# Mutating a minibinder against an ABM domain-containing protein

A tryptophan, the only one in the target, sat on a helix at one side of the binding site, near a β-strand lined with hydrophobic side chains. The target was an ABM domain-containing protein from an Actinomycetota bacterium, and its partner was a 68-residue minibinder. No experimental measurements were used: all structures and binding effects were computational predictions.

Target: MSFVVVAKFHAKPDAANSLKELIIQTAKESWEEPGLLKYILVEDPNQPEVFTLVEFFKSEADFQAHRETAHLAKFRDQVADLLAVAPEVIRGIPTLASLDAKAGTN

Starting binder: SASDFLKGLTDDDLEELESIVEAWEELDEQPDADPDEYDAVWARANRFFSRFGLRVVIADDGGAALAA

The predicted pose of the binder on its target:
């Protein structure tokens, strides 16, 4: 089972290439994390300023560890000037046979 | 669009996406995995995302080969 995070990034005009390069650079550093299973970057050919990142972690704890890395802190600092709007993030999407299969939690 | 993807994910879509990732992980665990099998998984991923008008730019297993 895995913990899936989806994040959408929308670059300012003329910042799309810089955003893409920053995402790719951060991906290379994230590949060193033992809890990251897969890092998928997708683009919309009709909206070249929009990038979507789909990440699979072994667990929610591994996602929290990812958020605390120095390379993620650097990414957050550097990406702020490249974005037209705040990122749209969906996190905590359980995969098949989710952690909540039997228990209701609130 | 990316918005359609974020809003439109069904349980079946999540099952397919997880299945694609599991297929990649299984290939990464094989020391002599056939490149044609990687191409097939890559094609599955692009076909999946193309339903939302998206295309895969990069995909990696986060260094699983180094951990094996």

The binder laid its helices across the target's sheet and paired its own strand with the backbone of target Tyr39, Leu41 and Glu43, reaching the tryptophan, Trp31. Each design was built from and compared with the reference, the best binder so far.

## Design 1: L17F

Under L17F, interaction with the target was predicted to be disfavoured. Leu17, in the binder's second helix, had rested against target Phe56. The mutant could not be placed reliably, so crowding by the larger ring was only a possible explanation.

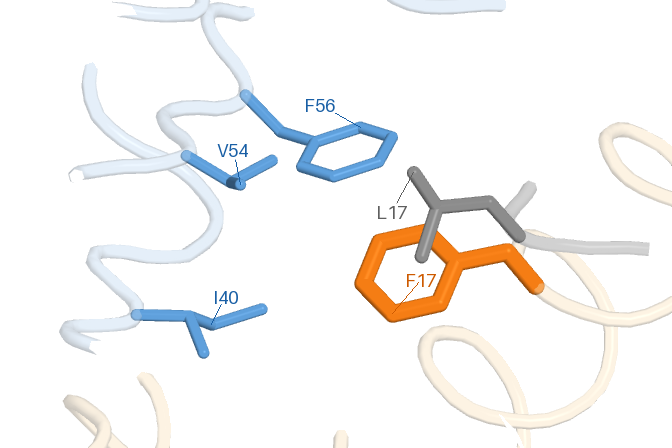
L17F near target Ile40, Val54 and Phe56, with the old side chain gray, the new one orange and target residues blue. Each close-up shows one of several predicted models, with close polar atoms joined by dashes; the discussion ignores those that don't recur across predictions.

## Design 2: E15F+G53I+L54I+D60E

This variant was computed to be strongly affinity-lowering. Binder Glu15 had lacked a steady partner and Gly53 had only grazed the target, but Leu54 had contacted target Val42 and Asp44, and Asp60 had met target Trp31 and Tyr39. No dependable complex emerged, and no single mutation could be blamed.

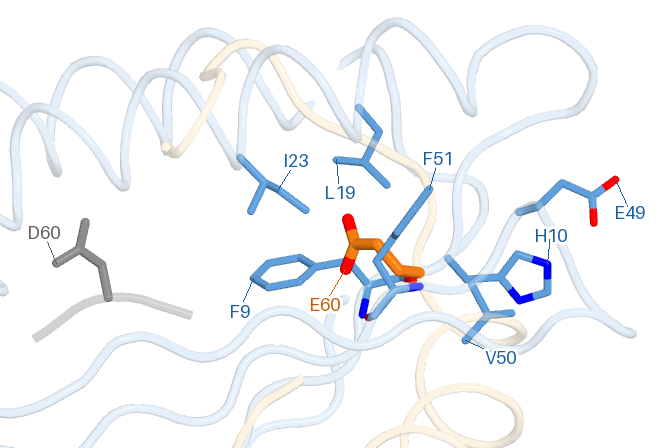
D60E, with the variant laid onto the earlier design's pose, shown with target residues including Phe9, Leu19, Ile23 and Phe51.

## Design 3: S3G

With S3G in place, the modelled binder roughly matched the reference. Ser3, in the first helix, had hydrogen-bonded to target Lys8, which glycine hardly reached. That bond apparently contributed little, and the reference stayed unchanged.

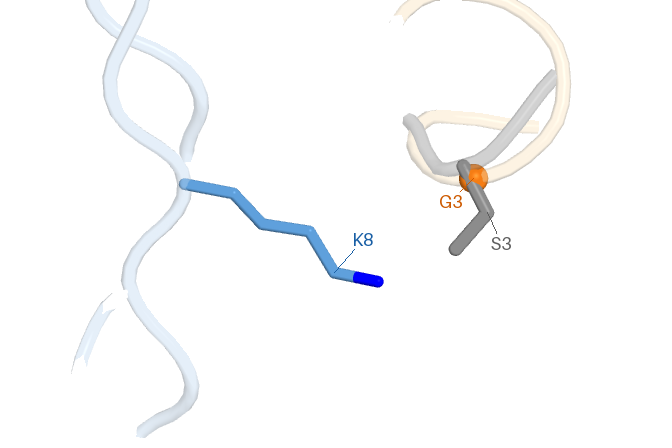
S3G beside target Lys8.

## Design 4: S3D+D11V+V21F+D60I

In silico, S3D+D11V+V21F+D60I raised predicted affinity, and it became the reference. Binder Asp3 formed a salt bridge with target Lys8, despite lying near the like charge of target Glu88. Val11 met target Thr95, where aspartate had found no lasting partner. Phe21 kept valine's contacts with target Lys38 and Phe56 and added Ile40. Ile60 retained the contact with target Trp31 and the backbone bond to Tyr39, while also leaning against that tyrosine.

Added hydrophobic coverage may have outweighed the loss of binder Trp24's contacts and of Asp28's salt bridge to target Lys38, but the mutations' separate shares were unknown.

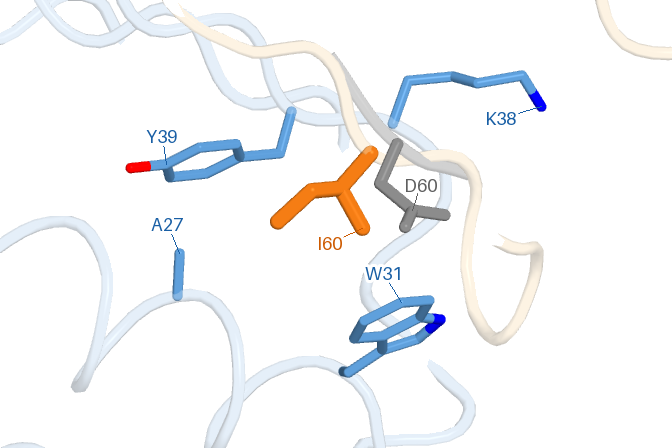
D60I among target Ala27, Trp31, Lys38 and Tyr39.

## Design 5: V11P+L17R+F49Y+I58L

Modelling this combination suggested poorer binding. Binder Pro11 gave up target Thr95, and Arg17 brought a charge against hydrophobic target Val4 and Phe56. Tyr49 kept phenylalanine's partners and added target Val54. Leu58 preserved the backbone bond to target Leu41 but shifted its side-chain contact to Ile24. Burying polar groups could have been costly, as could proline in a helix.

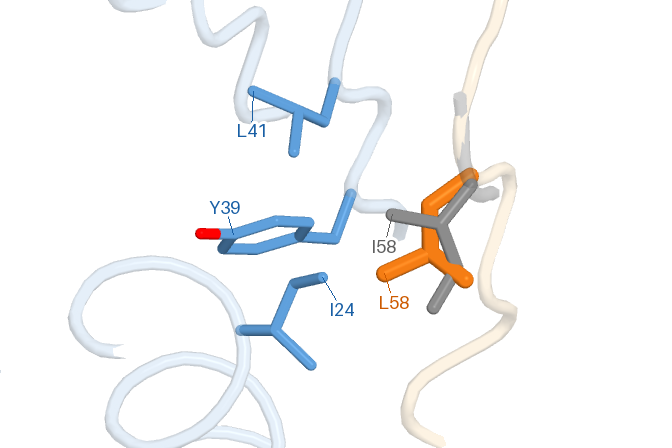
I58L near target Ile24, Tyr39 and Leu41.

## Design 6: L14I

The predicted interaction of L14I kept about the strength of the reference, and the mutation was not retained. Isoleucine, in the second helix, still touched target Leu99 and exchanged Pro94 for Ile93. This greasy patch seemed to accept either isomer.

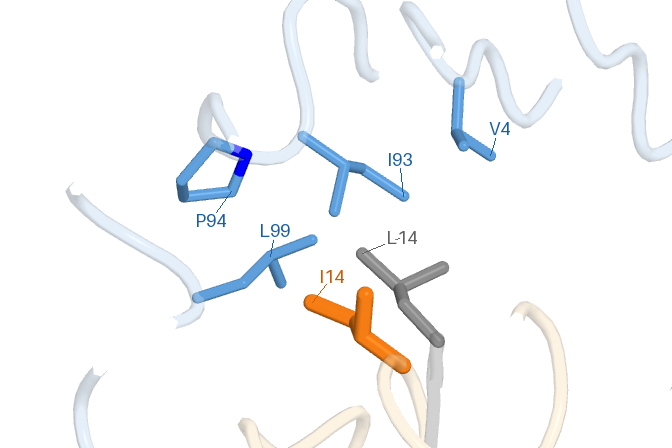
L14I among target Val4, Ile93, Pro94 and Leu99.

## Design 7: A59G

Under A59G, the computed interaction was favoured, giving a new reference. Ala59, in the binder's strand, had lain against target Ile40, whereas glycine only brushed Tyr39 and Ile40. Elsewhere, binder Ala2 gained a backbone hydrogen bond to target Asp44, Phe21 reached target Val54, and Trp24 regained target Lys38. The benefit may therefore have come from a shift in overall fit.

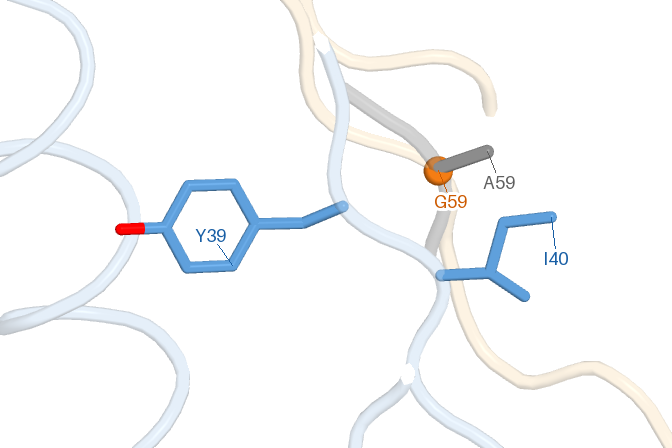
A59G beside target Tyr39 and Ile40.

## Design 8: A2R

A2R was predicted to be sharply affinity-lowering. Ala2 had nestled against target Lys8 and made the backbone bond to Asp44, while arginine held no stable contact. A long, positive side chain was probably ill suited to a spot beside a lysine.

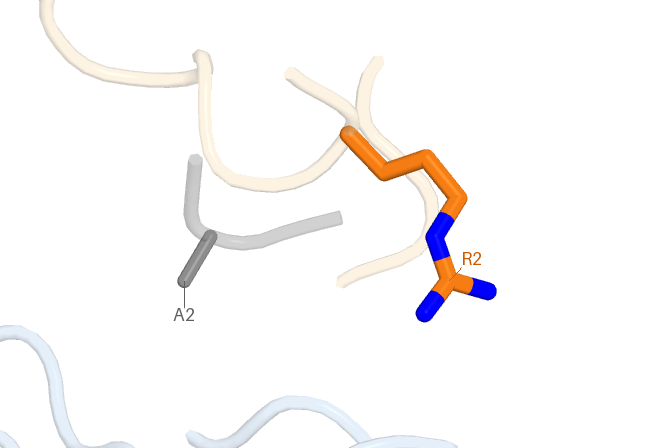
A2R, with the old binder laid onto the new pose and no target residue near enough to draw.

## Design 9: F49W

With F49W in place, the binder was expected to underperform the reference. Tryptophan, in the third helix, covered the same target residues as phenylalanine: Ile40, Val42 and Val54. Binder Gly62 gained a backbone bond to target Leu37, but Asp61's contact with target Lys38 disappeared, as did Asp28's salt bridge to it, which had re-formed in the reference. The bulkier ring may have nudged the binder without finding new partners.

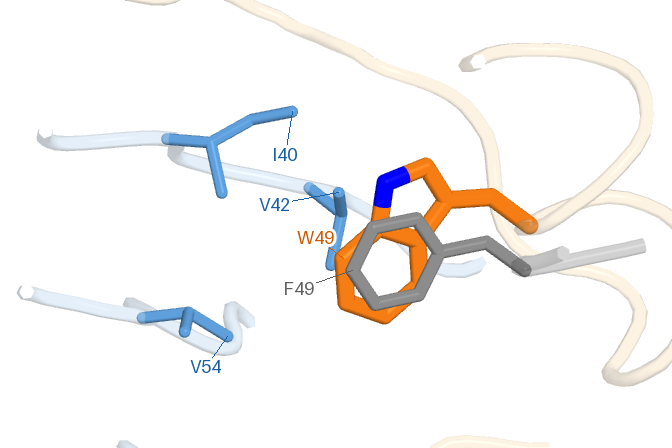
F49W over target Ile40, Val42 and Val54.

## Design 10: D61G

In silico, D61G left predicted affinity essentially unaltered and was not kept. Asp61, in the strand, had touched target Lys38. Glycine merely skimmed that area, but binder Glu25 formed a salt bridge with the lysine, perhaps compensating.

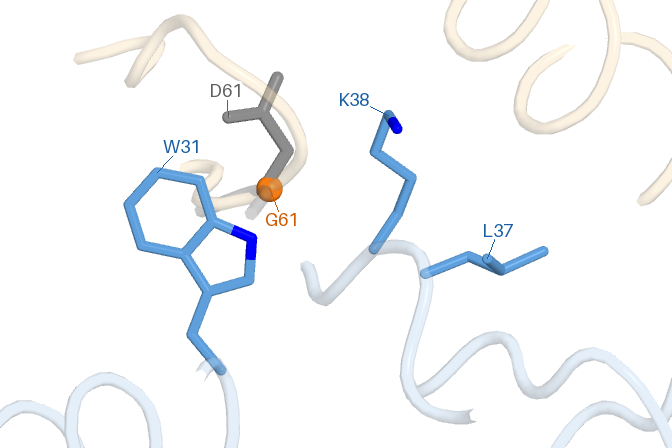
D61G near target Trp31, Leu37 and Lys38.

## Design 11: G59M

Modelling G59M suggested better binding, and it became the reference. Like glycine, methionine made only glancing contact with target Tyr39 and Ile40. Binder Leu17 gained target Phe56 and Val57 gained target Lys20, while Phe21 and Trp24 lost contacts. Since both shrinking and enlarging residue 59 had helped, size offered no simple rule, and the contacts left this gain unexplained.

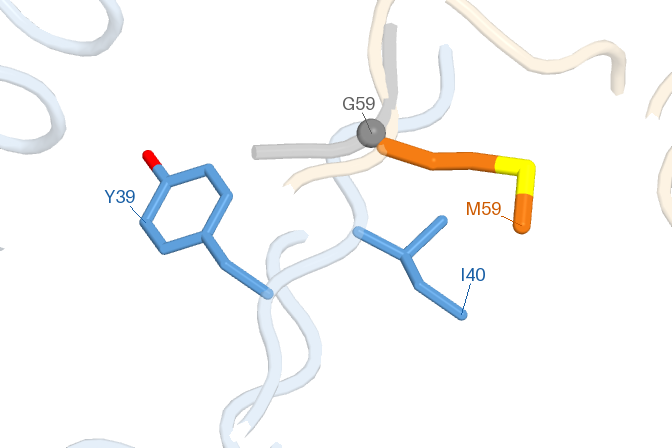
G59M beside target Tyr39 and Ile40.

## Design 12: V57L

The modelled interaction of V57L was about as strong as that of the reference, which stood. Leucine traded target Val42 for Phe51, keeping Lys20, Glu43 and the backbone bond to Leu41. This strand position evidently had room for a slightly longer aliphatic group.

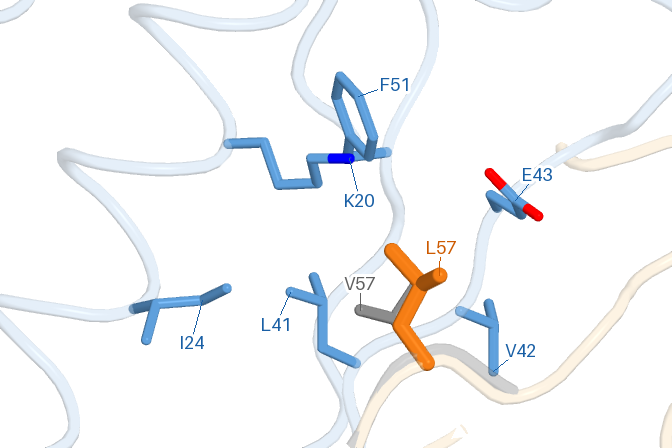
V57L among target Lys20, Ile24, Leu41, Val42, Glu43 and Phe51.

## Design 13: R55K

Under R55K, predicted binding was largely unaffected, so arginine stayed. Lysine lost the salt bridge to target Glu43 but kept the backbone bond to it and the contact with Pro45. The ion pair at this end of the strand appeared dispensable.

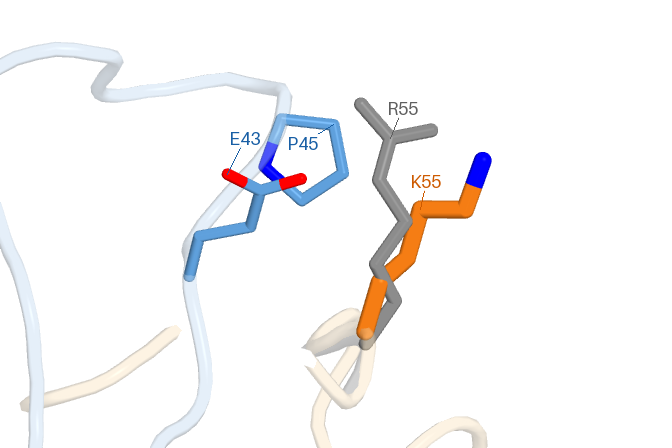
R55K beside target Glu43 and Pro45.

## Design 14: E18M+E22D+G63R

This variant was computed to be affinity-enhancing and was carried forward. Binder Met18 gave up glutamate's hydrogen bond to target Ser2 and stayed against Phe56, a more natural neighbour for a nonpolar side chain. Residue 22 had no steady partner in either form. Arg63, in a loop, lay against target Trp31, which glycine had scarcely reached. Arginine often stacks well on aromatic rings, though neither it nor Met18 was tested alone.

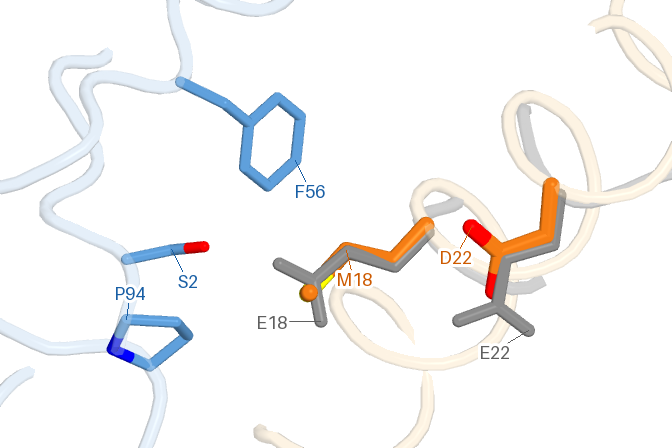
E18M and E22D, shown with target Ser2, Phe56 and Pro94.

## Design 15: R55W+V57I+M59A+D61I

With these strand mutations in place, the modelled binder fell far below the reference. Binder Trp55 lost the salt bridge to target Glu43, Ile57 added target Phe51, Ala59 settled against target Ile40, and Ile61 remained peripheral. The backbone bonds at 55 and 57 survived. R55K had shed the same salt bridge without apparent cost, so the contacts did not account for so large a drop.

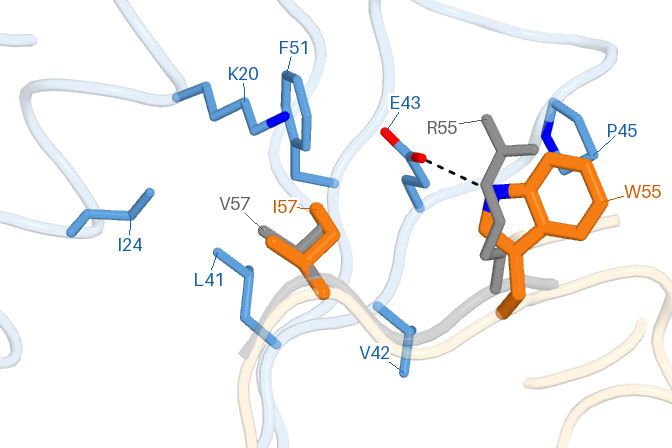
V57I and R55W near target Lys20, Leu41, Val42, Glu43, Pro45 and Phe51.

## Design 16: I58A

In silico, I58A lowered predicted affinity. Alanine kept the strand's backbone bond to target Leu41 but lost isoleucine's side-chain contacts with Ile24 and Leu41. Leaving this hydrophobic patch uncovered probably cost more than the contacts gained by binder Phe21, Trp24 and Asp28 could repay.

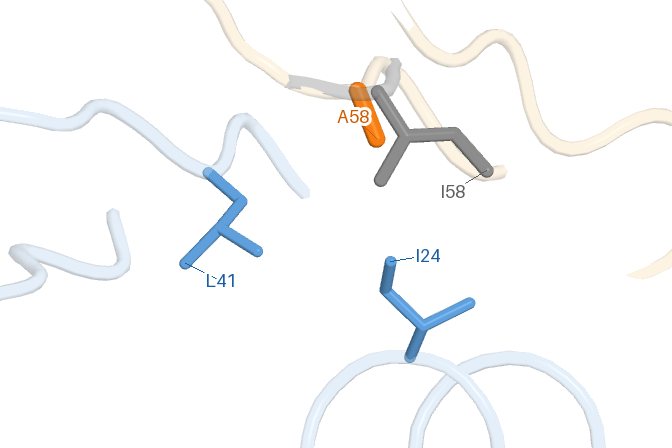
I58A beside target Ile24 and Leu41.

## Design 17: F5A+F21K+F49Y+M59R

Modelling this combination suggested much poorer binding, and no trustworthy arrangement was found. Binder Phe5 had covered target Val6, Thr52 and Val54; Phe21, target Lys38 and Ile40; and Phe49, target Ile40 and Val42. Met59 had been marginal. Removing aromatic bulk while adding polar groups plausibly disrupted the hydrophobic centre, though the individual effects were inseparable.

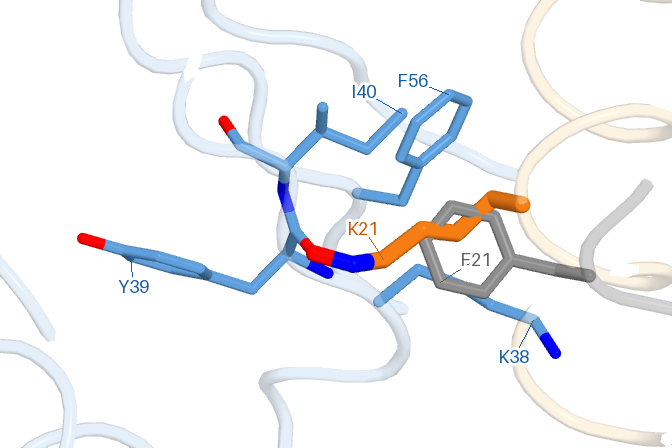
F21K near target Lys38, Tyr39, Ile40 and Phe56.

## Design 18: E25Q

The predicted interaction of E25Q lost strength against the reference. Glutamine, in the second helix, replaced the salt bridge to target Lys38 with a hydrogen bond and side-chain contact. Binder Phe21 and Trp24 gained contacts, while Val57 lost target Lys20. The similar shapes of glutamate and glutamine pointed to charge as the cause.

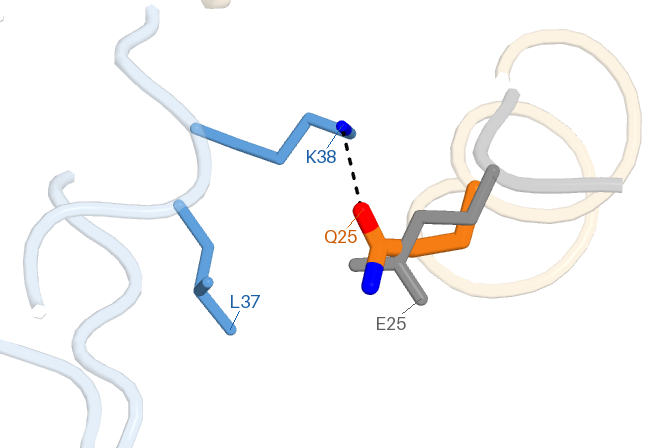
E25Q near target Leu37 and Lys38, with the old binder laid onto the new pose.

## What the target favoured

Design 14 was best overall, with a confidently modelled interface and far better predicted binding than the start. It carried S3D+D11V+E18M+V21F+E22D+A59M+D60I+G63R.

Final binder: SADDFLKGLTVDDLEELMSIFDAWEELDEQPDADPDEYDAVWARANRFFSRFGLRVVIMIDGRAALAA

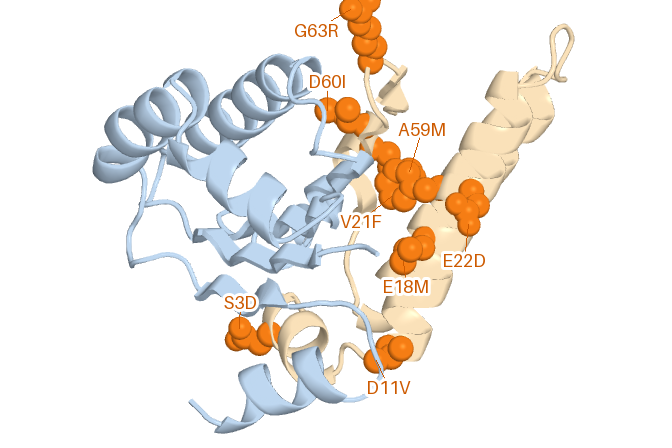
The whole final complex, with the target pale blue, the binder pale orange and side chains that differ from the start as orange spheres.

The predictions favoured a binder strand paired with target Tyr39, Leu41 and Glu43, with a sizeable aliphatic side chain, Ile58, covering target Ile24 and Leu41. Across the sheet, they favoured binder Phe5, Phe21 and Phe49 over target Val6, Ile40, Val42 and Val54, and nonpolar residues at binder 14, 17 and 18 around target Phe56. At the rim, they preferred a negative Glu25 facing target Lys38 and a small Ala2 beside target Lys8.

Binder Asp3, Val11, Met18, Phe21, Ile60 and Arg63 were supported only as members of groups, and the advantage of Met59 remained unexplained. Binder positions 3, 14, 55, 57 and 61 tolerated the single substitutions tried. The predictions argued against larger rings at binder 17 and 49, arginine at 2, truncation at 58 and loss of charge at 25, and, less certainly, against polar groups over the hydrophobic sheet.